The target is 4a-hydroxytetrahydrobiopterin dehydratase from an unclassified Ferrovum.

Target sequence: MTQLLPLTDQDIAQALSQTLNNWSYVSQRLIRKWHTKNWLESMAVVNQISIIAEKEQHHPNLTIKYSEVIVELYTHDINAITRLDVILADAIEKDIQGIIN

Starting minibinder: MEKEIEELLEIIKPGSEKGYDAYEKIVEIQYEAGVIDEKTYKQTMEAVKKAKEKGYSFKFAIVPPSDELEEVNPEFARKLNEFILKELLQ

Predicted starting complex, target first:
């Protein structure tokens, strides 16, 4: 499927300059960290990300810490970043903004 | 605290059944303690179970709740600490 093709570094840089300007491209992965005020907020963020991921039929690696949530995106099946990763990252950004002040 | 998270990450690596089981239990604890409502509980549990079935990976690190959590929701803090000590650090 066309969505499973690897994105070029230029495609990724463009996404980072536009809608994903709070994301990082590190070690062939898209990384986003949110600072949260406490464990309850971290869990609210993670729960919502899980719901969004199921809706988008694509899932991130998640790390949950006391005051931080870390999202790591890539398409495991081809070990590369694809349009599925960018689509999910965009959906997460839009939805999580309402949870974290 | 980051040292404790890194130790837990070694236990709950991507694709680990323990990682998915841990997340499910924490969602249950959130609901039992009144932290999330029934709609959120159901949606989250469905998402977690489907991710397990599809074999997606989770890295899940847990640290003990802060004193602030103890003041705001002591029942959730207590249940979470019990789960961490009993299930994830054994």
């Amino acid at each position: 499927m066309t969505q499973l093709l690897p994105l070029t570094d230029q495609d990724i840089a463009q996404a980072l300059s536009q809608t994903l300007n709070n994301w990082s491209y590190v070690s062939q992965r898209l990384i986003r960290k949110w600072h949260t005020k406490n464990w309850l907020e971290s869990m609210a963020v993670v729960n919502q990300i899980s719901i969004i991921a199921e809706k988008e039929q694509h899932h991130p690696n998640l790390t949950i810490k006391y005051s931080e949530v870390i999202v790591e995106l890539y398409t495991h099946d081809i070990n590369a970043i694809t349009r599925l990763d960018v689509i999910l990252a965009d959906a997460i950004e839009k939805d999580i903004q309402g949870i974290i002040n | 605290m980051e040292k404790e998270i890194e130790e837990l990450l070694e236990i709950i690596k991507p694709g680990s059944e323990k990682g998915y089981d841990a997340y499910e239990k924490i969602v249950e604890i959130q609901y039992e303690a009144g932290v999330i409502d029934e709609k959120t509980y159901k949606q989250t549990m469905e998402a977690v179970k489907k991710a397990k079935e599809k074999g997606y990976s989770f890295k899940f690190a847990i640290v003990p709740p802060s004193d602030e959590l103890e003041e705001v929701n002591p029942e959730f803090a207590r249940k979470l600490n019990e789960f961490i000590l009993k299930e994830l650090l054994q």

Every structure and binding effect we discuss is computed, not measured.

## Mutant 1: T44W, F76L

We begin with binder T44, in helix 3, which touches target N47, and F76, in helix 5, which touches target W39 and L40. This mutant's affinity is estimated to be far below that of the starting design, which remains our incumbent, the best so far. No reliable complex emerges. Tryptophan may be too bulky here, but we cannot separate the two mutations.

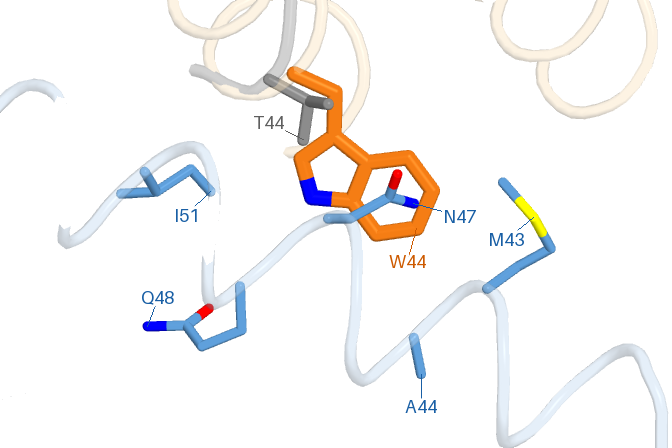
T44W laid onto the earlier pose, with the old side chain gray, the new one orange, and target residues, including M43, N47 and I51, blue. The close-ups each come from a single predicted structure, whose polar contacts are dashed; the description keeps to bonds found in a majority of the models.

## Mutant 2: F58L

Binder F58, on the strand, rests against target L62. With leucine there, predicted recognition of the target is about the same, and the incumbent stays. Leucine keeps the contact, suggesting that the aromatic ring is dispensable.

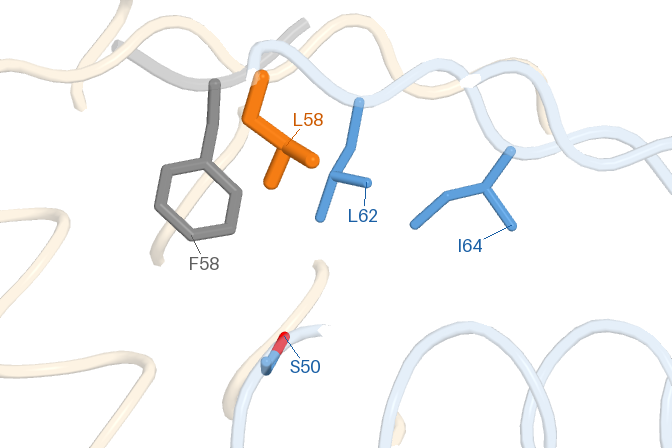
F58L beside target S50, L62 and I64.

## Mutant 3: T44E, A47L

Back in helix 3, binder T44 meets target N47, while A47 lies against target S50 and E54. Against the incumbent, this pair is predicted to lose heavily on binding. The binder cannot be placed with confidence. Leucine may overfill alanine's space, or glutamate may be poorly tolerated within the interface.

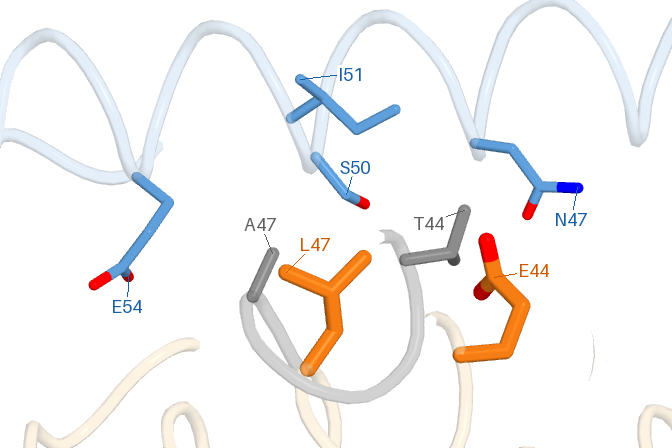
A47L and T44E with target N47, S50, I51 and E54.

## Mutant 4: Y23I, Q30D, K50N

Binder Y23, in helix 2, touches target M43 and V46 and hydrogen-bonds to target N47, S50 and the V46 backbone. Binder Q30 also engages target M43 and N47, and K50 touches target E54. Versus the incumbent, the mutant is expected to bind far worse. Its placement is uncertain, but shortening all three side chains plausibly dismantles hydrogen bonds.

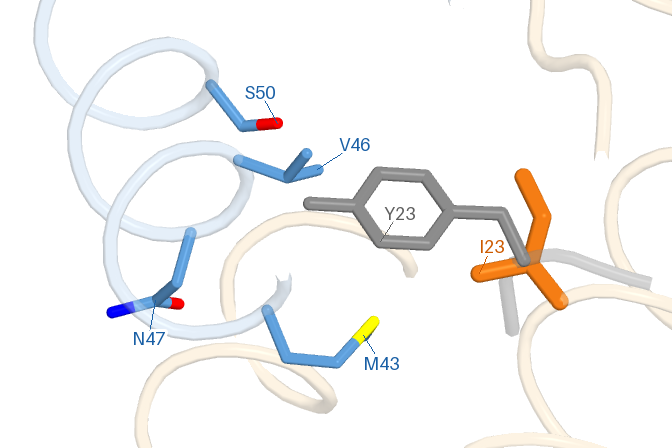
Y23I near target M43, V46, N47 and S50.

## Mutant 5: L8A, T44I, F58L

Binder L8, in helix 1, has no steady target contact; T44 touches target N47, and F58 target L62. Here we have a binder that far outperforms the incumbent in predicted binding, so all three mutations carry forward.

I44 now reaches target S50 as well, and L58 adds target I64. Elsewhere, binder I26 gains target W39 and K50 hydrogen-bonds to target Q57, though a few other contacts go. Since F58L alone tied, isoleucine is a tempting explanation: it is branched like threonine, with more nonpolar surface. No mutant isolates it, however.

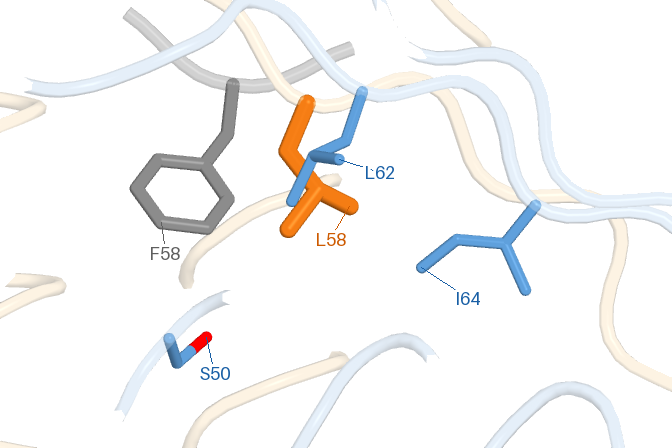
F58L among target S50, L62 and I64.

## Mutant 6: A47K

Now we change only binder A47, whose methyl group sits against target S50 and E54. Affinity is estimated to be far lower than the incumbent's, and no dependable pose results. You might expect lysine to pair with that glutamate, but there is probably too little room for it.

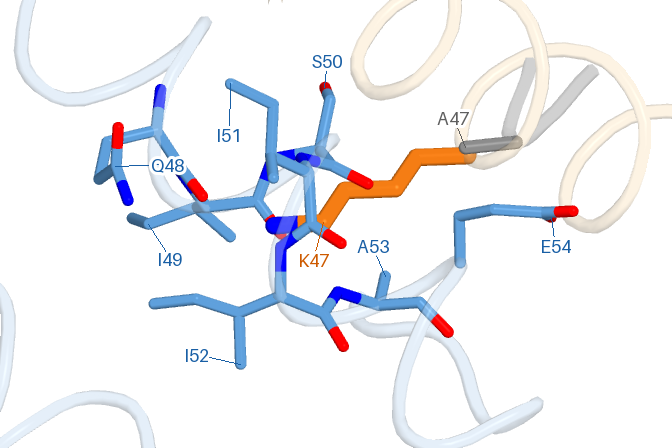
A47K laid onto the earlier pose, near target S50, I51 and E54.

## Mutant 7: K13E, A61E

Both are binder loop residues: K13 makes no lasting target contact, and A61 shares a backbone hydrogen bond with target I64. Modelled recognition is essentially unchanged, and neither mutation is kept. E61 preserves that bond and touches target K65, without evident benefit.

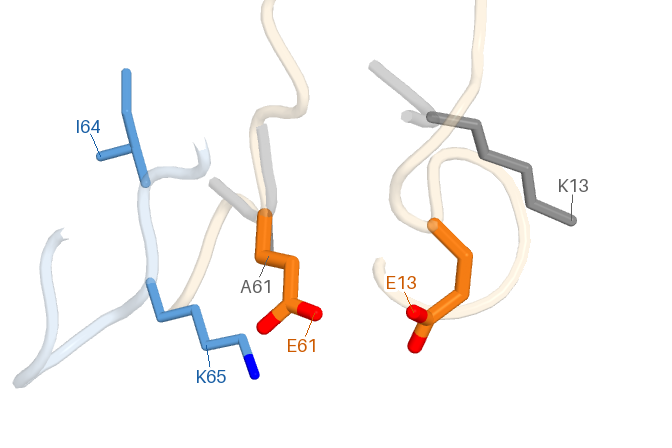
A61E and K13E, with target I64 and K65.

## Mutant 8: A61E

What about changing binder A61, the backbone partner of target I64, by itself? Against the incumbent, it is predicted to tie on binding and is not adopted. E61 adds contact with target K65 and hydrogen bonds to target W39 and Y66. Binder V72 and F76 lose target L40, perhaps cancelling the gain.

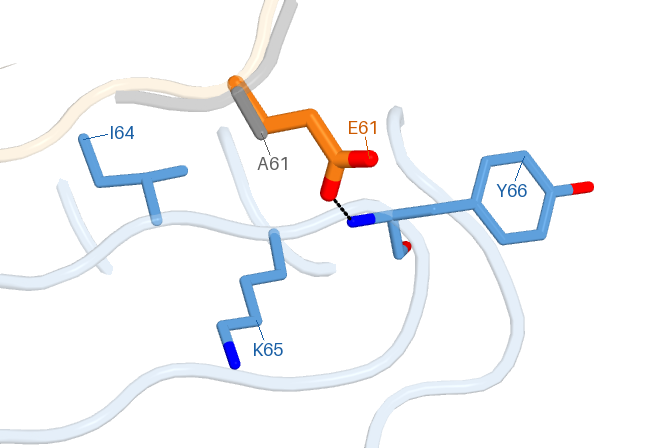
A61E beside target I64, K65 and Y66.

## Mutant 9: F60L, L69F

Binder F60, on the strand, contacts target W39, M43 and I64; L69, in helix 4, contacts target L40. Versus the incumbent, this mutant is computed to bind better, and we keep both mutations.

L60 retains only target I64, while F69 covers target W39 and L40. Binder A61 gains a backbone hydrogen bond to target W39, though V72 and F76 each lose a contact. Moving the ring may suit this hydrophobic patch, but the credit belongs to the pair.

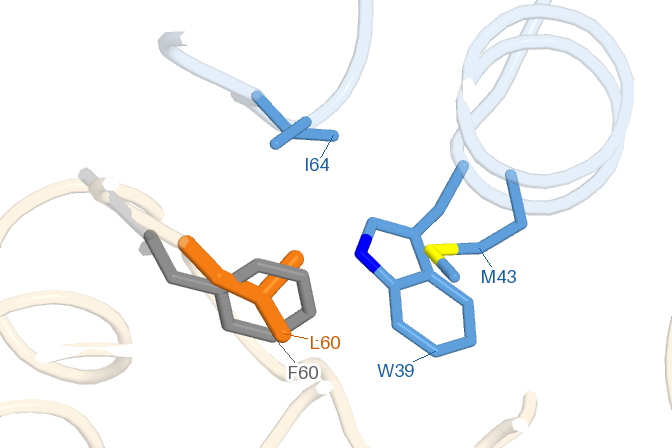
F60L with target W39, M43 and I64.

## Mutant 10: Q43Y, K59Y, F76I

Binder Q43 grazes target I51 and E54, K59 pairs its backbone with target L62 and I64 and touches T63, and F76 meets target L40. The resulting binder falls far behind the incumbent in predicted binding. The pose shifts, both tyrosines merely brush the target, and I76 has no steady contact. Losing the strand pairing is one plausible cause.

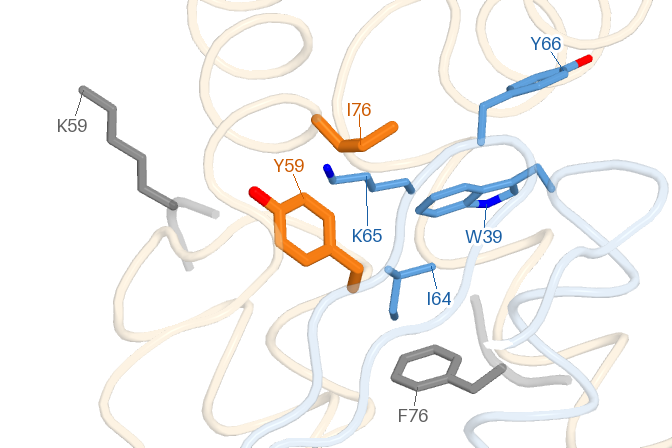
K59Y and F76I, with the old binder laid onto the new pose, near target W39, I64, K65 and Y66.

## Mutant 11: E2Y, Y23V

Binder E2 has no stable target contact, whereas Y23 lies on target M43 and V46 and hydrogen-bonds to N47 and S50. Estimated affinity is far below the incumbent's, with no trustworthy pose. Valine lacks tyrosine's reach and hydroxyl, making Y23V the likelier cause, although it is not tested alone.

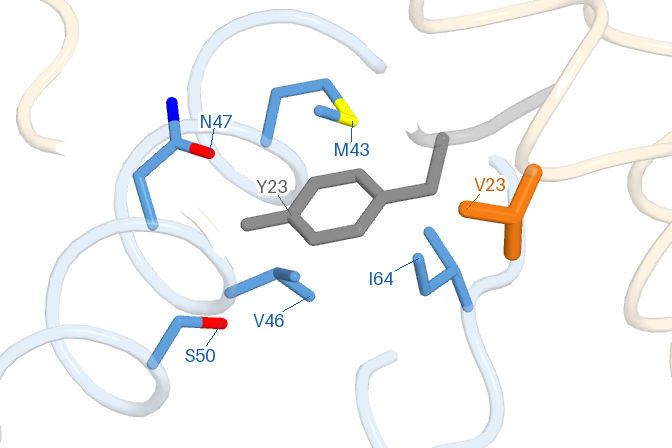
Y23V with target M43, V46, N47 and S50.

## Mutant 12: L58Q, F69L

Binder L58 touches target L62 and I64, and F69 touches target W39 and L40. In this mutant, predicted recognition is much poorer. Q58 loses target I64 and L69 loses target W39. Both thin the hydrophobic packing, which a new hydrogen bond from binder E68 to target N38 apparently cannot offset.

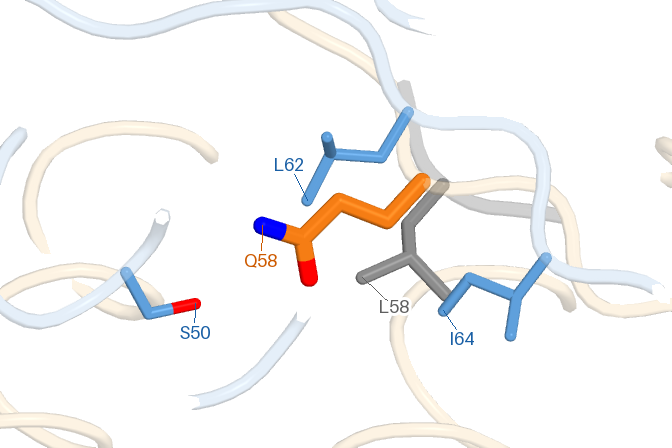
L58Q beside target S50, L62 and I64.

## Mutant 13: A47G, K50L, F69Y

Binder A47 meets target S50 and E54, and F69 covers target W39 and L40. Binder K50 forms a salt bridge with target E54, hydrogen-bonds to Q57 and touches H59. Against the incumbent, the trio is expected to lose badly on binding.

Y69 keeps both partners, but G47 makes only glancing contact, and L50 gives up both polar interactions. That points toward helix 3, without isolating either mutation there.

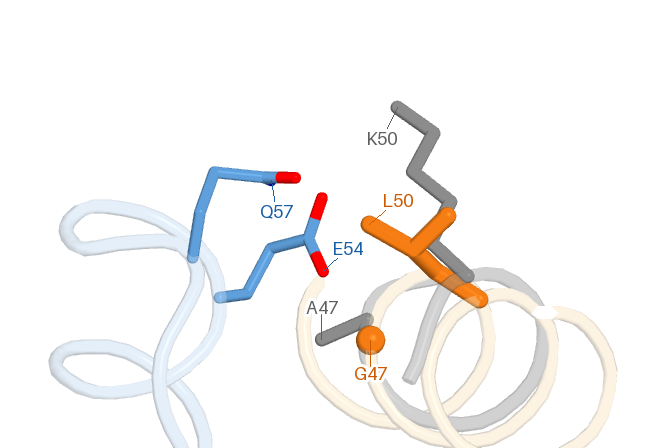
K50L and A47G, with the old binder laid onto the new pose, near target E54 and Q57.

## Mutant 14: I26Y, A47R, K54F

Binder I26 touches target W39, A47 touches target S50 and E54, and K54 has a backbone hydrogen bond to target H76. Versus the incumbent, the mutant is modelled to bind far worse, and no convincing complex forms. Crowding by arginine would echo A47K, though the other mutations may contribute.

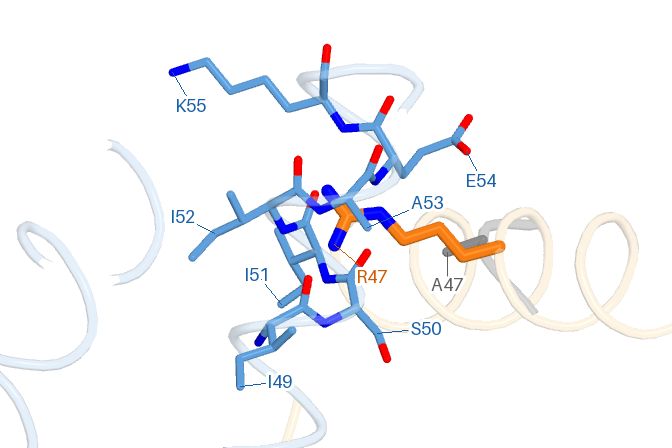
A47R laid onto the earlier pose, near target S50, A53 and E54.

## Mutant 15: A61E

We return to binder A61, whose backbone now bonds to both target W39 and I64. Carrying glutamate, the binder outperforms the incumbent in predicted binding and replaces it.

E61 keeps both bonds and lies against the oppositely charged target K65. Binder I26 gains target M43, and V72 regains target L40. Earlier, this mutation tied while shedding contacts with that leucine, so its value seems to depend on the F60L and L69F background.

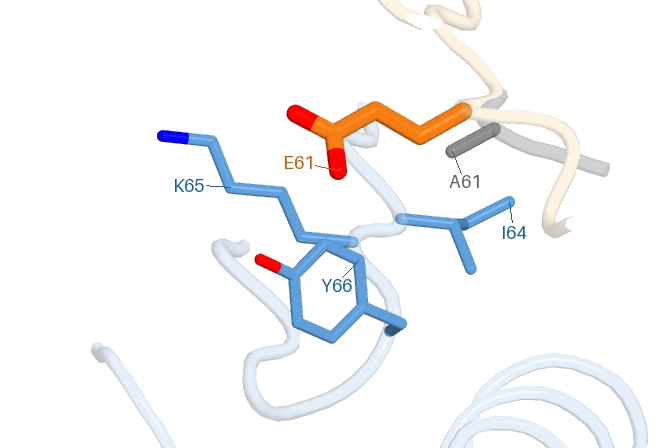
A61E with target I64, K65 and Y66.

## Mutant 16: A47E

Again we take binder A47, next to target S50 and E54. The mutant's affinity is estimated to be far lower than the incumbent's. Glutamate adds contact with target A53 and a hydrogen bond to target H59, but puts negative charge beside target E54. Repulsion and bulk probably outweigh those gains, and binder E61 and V63 lose their hold on target W39.

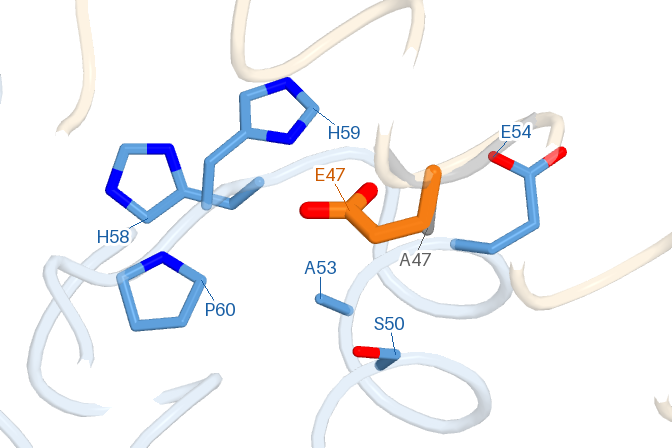
A47E among target S50, A53, E54 and H59.

## Mutant 17: K50R, L80F

Binder K50 engages target E54, Q57 and H59; L80, in helix 5, touches target W39. Computed recognition is much poorer. Arginine keeps the salt bridge but loses the hydrogen bond to target Q57. F80 still touches target W39, while binder I26 and E61 lose interactions with it. Either larger side chain could be disturbing the fit.

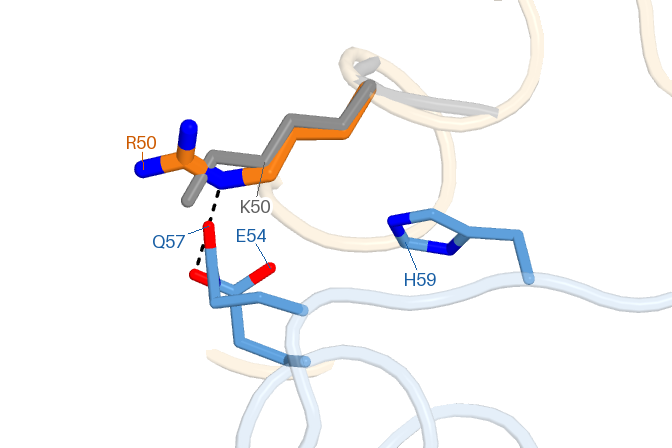
K50R with target E54, Q57 and H59.

## Mutant 18: S57T

Binder S57, on the strand, hydrogen-bonds to target N61 and the backbone of target L62. Against the incumbent, S57T is predicted to tie on binding, so serine stays. Threonine makes the same bonds, presumably because it also offers a hydroxyl.

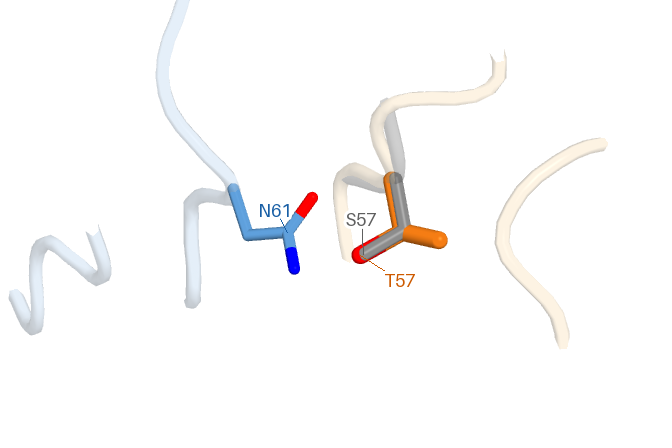
S57T beside target N61.

## Mutant 19: E68D

Binder E68, in helix 4, only skims target N38. Versus the incumbent, the mutant is expected to bind about equally well and is not retained. Aspartate skims target L40 instead, suggesting a peripheral position.

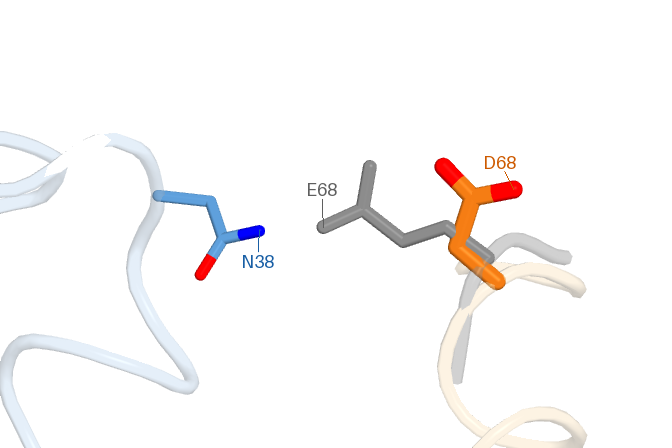
E68D near target N38.

## What the predictions favor

Our best design overall is mutant 15, carrying L8A, T44I, F58L, F60L, A61E and L69F. It is predicted to bind far better than the start, with a confidently modelled interface.

Final sequence: MEKEIEEALEIIKPGSEKGYDAYEKIVEIQYEAGVIDEKTYKQIMEAVKKAKEKGYSLKLEIVPPSDEFEEVNPEFARKLNEFILKELLQ

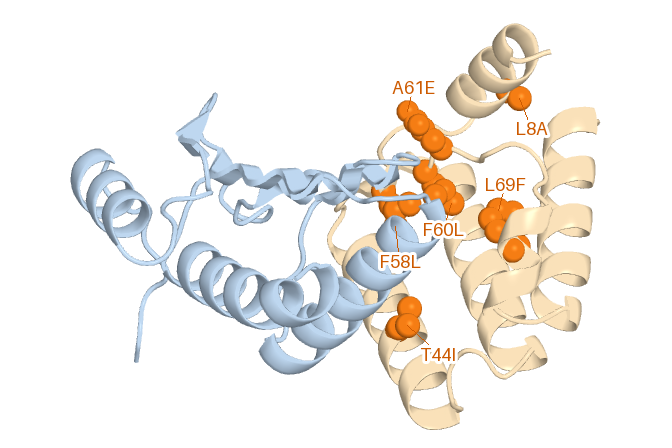
The final complex, with the target pale blue, the binder pale orange and side chains that differ from the start as orange spheres.

So what does this target want? Along its helix, the predictions favor binder tyrosine at 23 for packing and hydrogen bonds, isoleucine at 44 against target N47 and S50, and lysine at 50 for target E54 and Q57. Alanine at binder 47 has the most direct support, since lysine or glutamate alone sharply weakens predicted binding.

Along the target's strand, they favor backbone pairing through binder 57, 59 and 61, with serine or threonine at 57 and leucines at 58 and 60. Over target W39 and L40, they favor a hydrophobic cover that includes binder I26, F69, F76 and L80. With that arrangement in place, glutamate at binder 61 helps, resting against target K65.

The predictions argue against bulk or negative charge at binder 47. From combined mutations, and so less certainly, they also argue against shortening binder Y23, replacing K50, making 58 polar or disrupting the strand pairing.